Side-chain changes in a minibinder against an Aha1-like domain

The surface covered by the binder ran from a set of strands, where aromatic side chains and prolines lay among charged residues, across neighboring loops and onto a helix. It belonged to an Actinomycetes protein, the Activator of Hsp90 ATPase homologue 1/2-like C-terminal domain-containing protein. All structures here were modeled, and every statement about binding is a prediction from the modeled interface, not a measurement.

Target sequence: MTEPIRPPDLSARPYGLVVERTFPVPPPALFHAWTAGFDTWFAEPGAIMLTPEVDRPYFFETFHAGQRHPHYGRFLRVEPDRLLELTWLNEAGTRGHETVLTVELRPEGEGTAQRLTHRGFPDDRTRAEHEDAWRLLLERLLLPVLEGRGRGLL

Starting binder, 68 residues: SEELVQLVPEISERLKDHLAGLMTPEEAEQLDRLLQNYHDYYVAHIDDDDTVENYVFPTKEEVRLLLI

At the start, binder helices 1 and 2 covered target P57, F59, R68 and Y72, while helix 4 reached target A133 and L136. Each round changed the parent, meaning the best design up to that point, and was judged against it.

Round 1 made Y55R in helix 3, where the tyrosine had rested on target A92. Computed binding stayed about level, and the parent was kept. The binder shifted and the arginine only grazed target Q67, suggesting that the original ring contact contributed little.

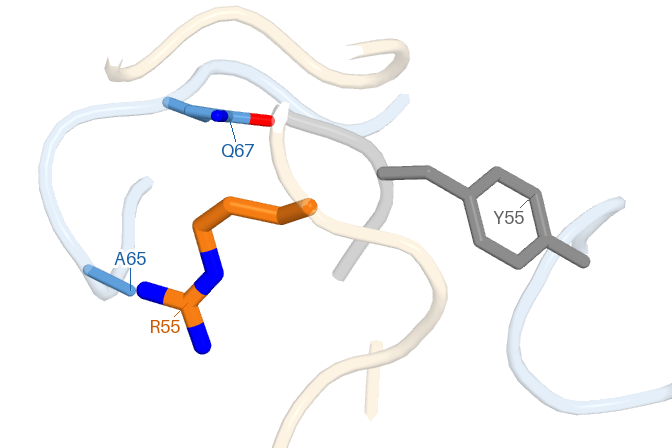
Y55R near target A65 and Q67, with the old binder overlaid on the new pose, the old side chain gray, the new one orange and target residues blue. The close-ups each come from a single predicted structure, whose polar contacts are dashed; some don't hold up in repeat predictions, and the text doesn't count them.

Round 2 tried L34F in helix 2, at a leucine lying against target A47 and F59. The change was predicted to impair binding severely and was dropped. The binder could no longer be placed reliably, perhaps because the rigid ring was too large for the leucine's space.

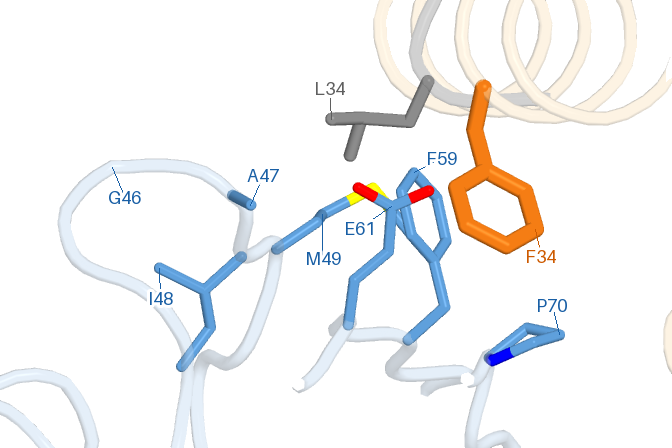
L34F among target A47, M49, F59 and P70.

In round 3, N54Q lengthened a helix 3 side chain that had no lasting contact with the target. It was expected neither to help nor to hurt, and was not kept. Glutamine found no steady partner either, which probably explained the result.

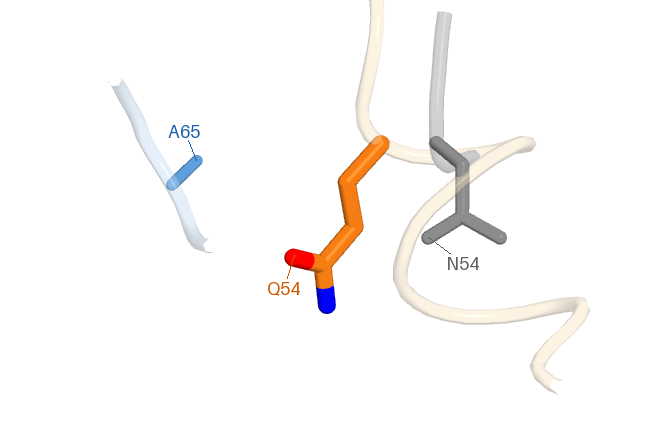
N54Q beside target A65, with the old binder overlaid on the new pose.

Round 4 combined N37W and Y41D in helix 2. The asparagine had hydrogen-bonded to target R68, while the tyrosine lay against that arginine and bonded to its backbone. Computed binding went down sharply, and the parent stayed. No dependable pose emerged. Disrupting the hold on target R68 was a plausible cause, but the two changes could not be separated.

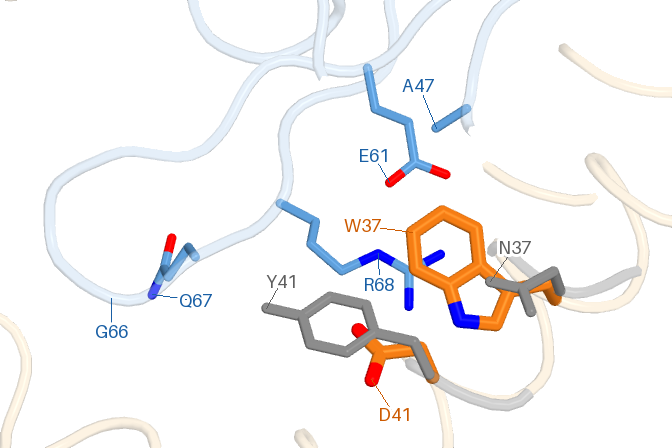
N37W and Y41D overlaid on the parent's pose, near target E61, G66, Q67 and R68.

Round 5 introduced L65I in helix 4, where the leucine had no steady target partner. Predicted binding was essentially unchanged, so leucine remained. In a shifted pose, isoleucine reached target L137 and L154, while helix 2 lost some hydrogen bonds and formed others. These gains and losses may have canceled.

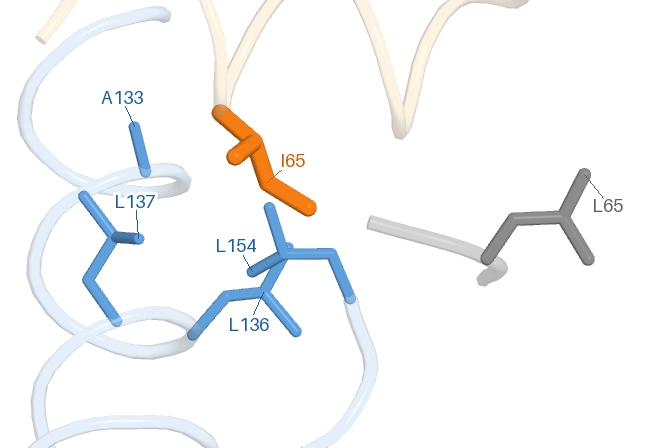
L65I near target A133, L136, L137 and L154, with the old binder overlaid on the new pose.

Round 6 paired N54D with V56L in helix 3. The asparagine had lacked a stable contact, and the valine had only brushed target H64 and A92. This variant was expected to be a stronger binder and became the parent. The pose moved, and leucine settled against target E91 and A92, while aspartate remained unpartnered. Binder A20 also gained a backbone hydrogen bond to target R6. Leucine's longer reach offered one explanation, although neither change was tested alone.

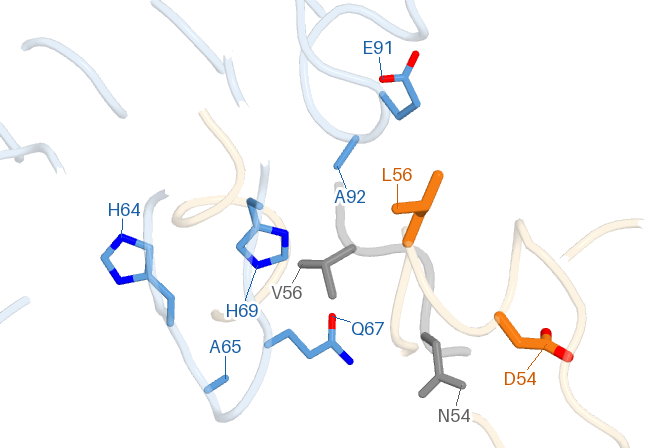
N54D and V56L with target H64, Q67, E91 and A92.

Round 7 placed A20E and M23E in the loop after helix 1, where the alanine's backbone bonded to target R6 and the methionine covered target P57. Together they were expected to hurt badly, and both were discarded. The model gave no trustworthy placement. Putting charge against the nonpolar proline, near target D55, may have been costly, though either change could have been responsible.

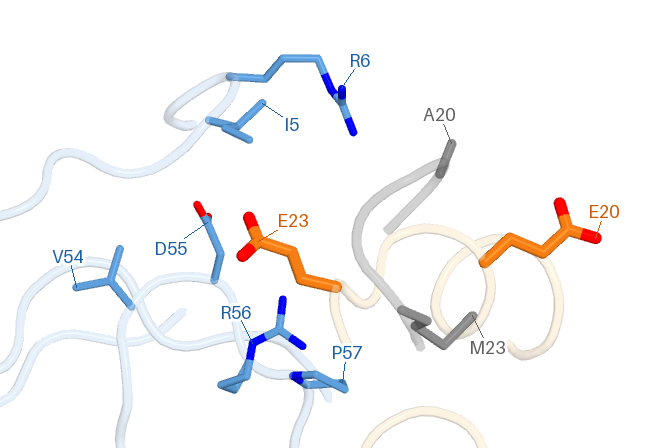
A20E and M23E overlaid on the parent's pose, near target R6, D55, R56 and P57.

Round 8 tested Q30W at a helix 2 glutamine that leaned on target M49. Computed binding went far down, and glutamine was retained. With no reliable pose to inspect, crowding by the large indole ring could only be inferred.

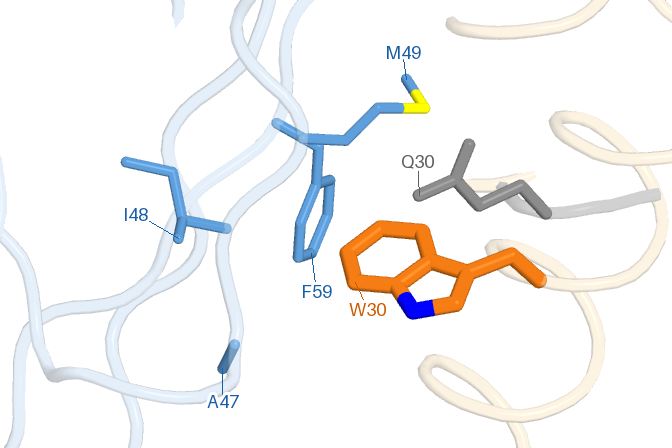
Q30W beside target A47, I48, M49 and F59.

Round 9 replaced the same glutamine, still against target M49, through Q30F. The variant was expected to be a much weaker binder and was set aside. Its placement was again uncertain. Although aromatic rings often pair well with methionine, both results suggested that this site had little room for one.

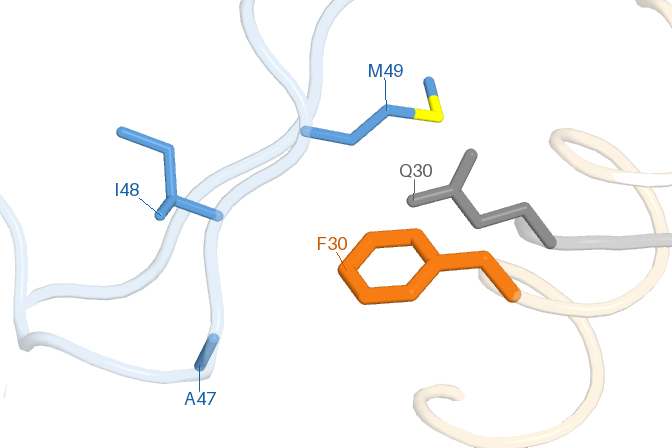
Q30F beside target A47, I48 and M49.

In round 10, L67V shortened a helix 4 residue that touched target H69 and A92. Computed binding hardly moved, and the parent stood. Valine met target H130 instead, apparently exchanging one modest contact for another.

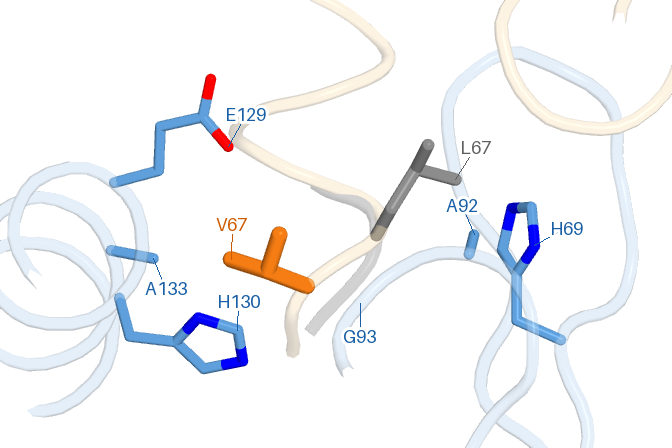
L67V among target H69, A92 and H130.

Round 11 made I68L at the binder's C terminus. Isoleucine had nestled among target H130, A133, W134 and L137, with its backbone hydrogen-bonded to target H71. The change was predicted to leave binding much as it was, and was not adopted. Leucine kept all these partners except H130, so the site seemed to accept either aliphatic shape.

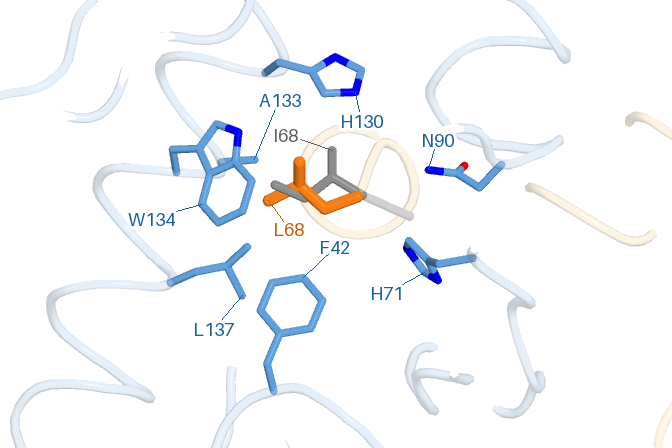
I68L with target H71, H130, A133, W134 and L137.

Round 12 joined Y41D in helix 2 with Y55H in helix 3. In this parent, binder Y41 lay along target R68 and bonded to the backbone of target G66, while binder Y55 touched target Q67. The pair was predicted to impair binding greatly and was rejected. The pose shifted, aspartate formed a salt bridge with target R68, and histidine held no steady contact. The salt bridge evidently did not make up for what was lost. Both variants containing Y41D had fared poorly, casting suspicion on it without isolating it.

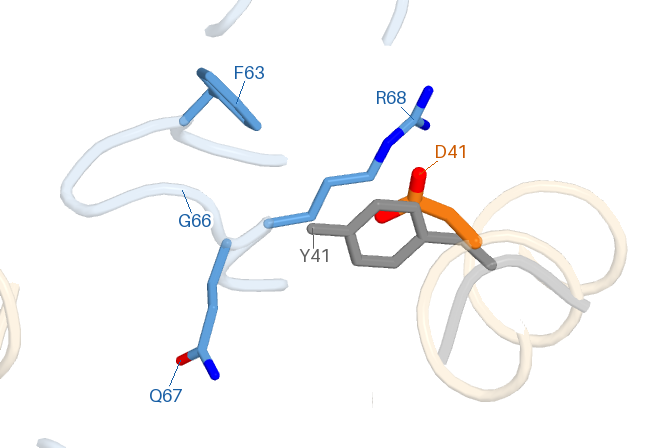
Y41D near target F63, G66, Q67 and R68.

Round 13 tried H18R in helix 1, where histidine sat against target L89 and E98. There was little difference in computed binding, and histidine stayed. Arginine still touched target L89 and bonded to the backbone of target G96, a gain possibly offset by hydrogen bonds lost at binder A20 and N37.

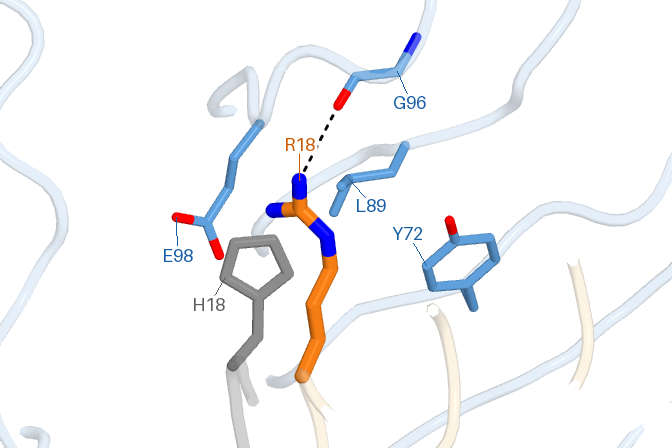
H18R with target Y72, L89, G96 and E98.

In round 14, K60D reversed a charge in the loop before helix 4. The lysine had paired with target D132 in the starting model but had no steady contact in this parent. Computed binding went up substantially, and the variant became the parent. Aspartate had no steady partner either, so its contacts did not explain the gain. Elsewhere, binder L15 reached target F59 and binder Y41 reached target F63, while some other contacts lapsed. An indirect effect through loop shape or overall charge was possible.

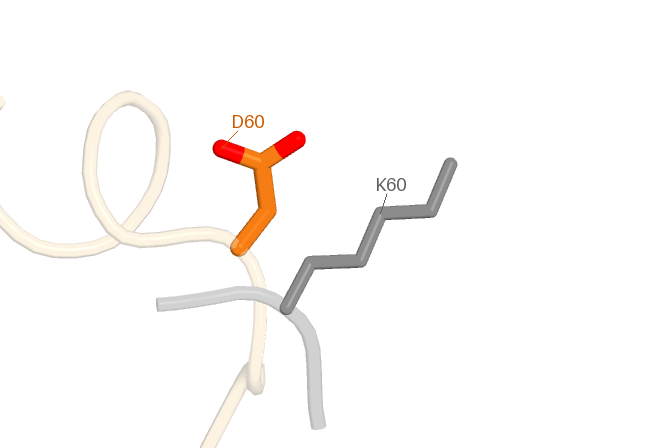
K60D, with no target residue close enough to be drawn.

Round 15 introduced I11K at a helix 1 isoleucine resting on target E91. This was expected to hurt considerably, and isoleucine was kept. Lysine still lay against the glutamate but formed no salt bridge, and binder H18 lost contact with target L89. A charged group may have been partly shielded from water without compensation.

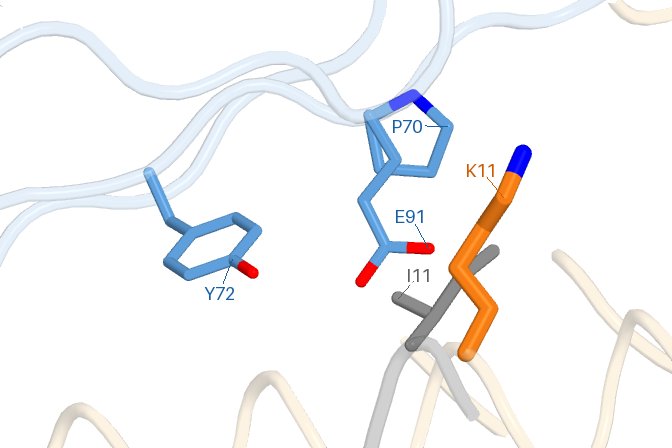
I11K beside target P70, Y72 and E91.

Round 16 made V63T in helix 4, where valine now contacted target H64. The variant was expected to be a weaker binder and was not carried forward. Threonine only skimmed target A65, and binder Y42 and D50 lost their hydrogen bonds to target Q67. Since valine and threonine are similar in size, the added polarity was a likely cause.

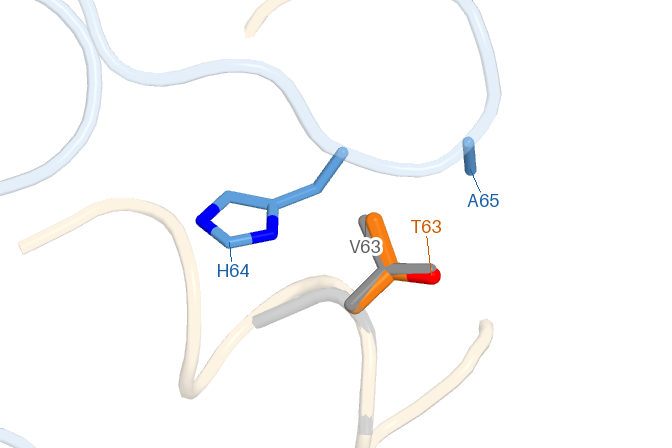
V63T next to target H64 and A65.

Round 17 tested H18M, replacing the helix 1 histidine that touched target L89 and E98. Computed binding went down, leaving the parent in place. Methionine kept both partners and added target Y72, but binder L15 and L19 lost contact with target F59 and G73, respectively. Given that arginine had been tolerated, this position may prefer a polar side chain able to donate hydrogen bonds.

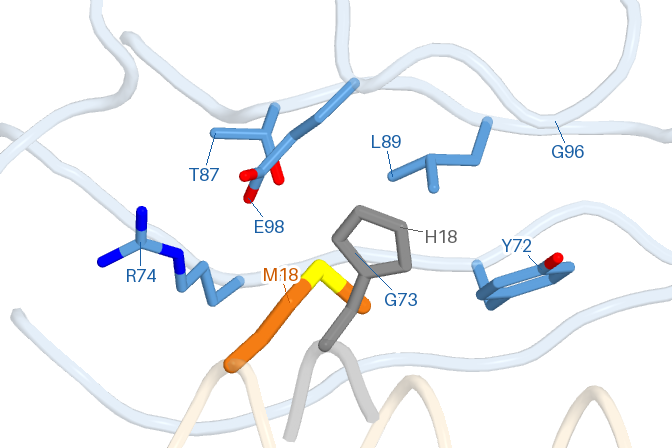
H18M among target Y72, L89 and E98.

Round 18 made L15I in helix 1, at a leucine lying on target F59 and Y72. The change was predicted to improve binding and was kept. Isoleucine held both aromatic partners and added target P70, while binder H18 gained contact with target Y72. Branching closer to the backbone probably fitted this patch more snugly.

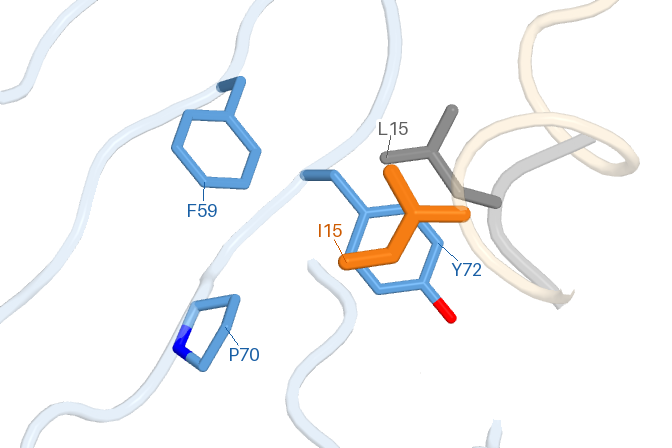
L15I against target F59, P70 and Y72.

The best design overall carried L15I, N54D, V56L and K60D. It had a confidently modeled interface and was expected to be a much stronger binder than the starting design.

Final binder: SEELVQLVPEISERIKDHLAGLMTPEEAEQLDRLLQNYHDYYVAHIDDDDTVEDYLFPTDEEVRLLLI

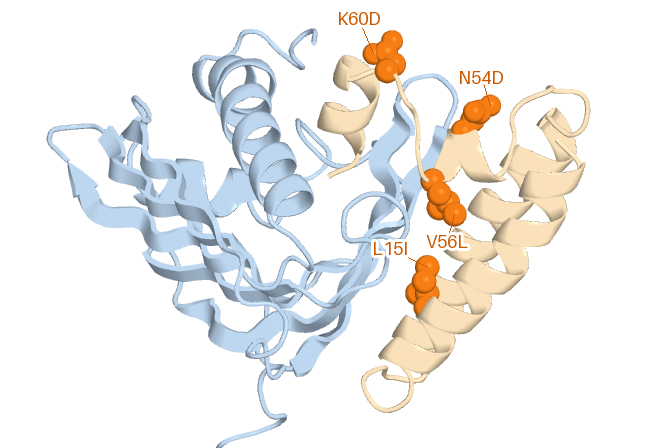
The whole final complex, with the target pale blue, the binder pale orange and side chains that differ from the start shown as orange spheres.

Taken together, the predictions favored aliphatic side chains over the target's strands: binder I15 on target F59, P70 and Y72, binder L31, L34 and L35 on target F59, and binder L19 and M23 on target P57. Nonpolar residues also suited binder positions 11 and 56, beside target E91, and position 63. In the final model, binder tyrosines 38, 41, 42 and 55 surrounded target Q67 and R68, and salt bridges joined binder R14 to target E91 and binder E27 to target R56, although several of these positions were never varied. At the C terminus, either isoleucine or leucine filled the site by target W134.

The predictions also favored histidine or arginine at binder position 18 and aspartate at 60, with aspartate at 54 supported only alongside leucine at 56. They argued against aromatic bulk at binder positions 30 and 34, lysine at 11, methionine at 18 and threonine at 63, and against the paired changes that put glutamates at 20 and 23 or replaced tyrosine 41 with aspartate.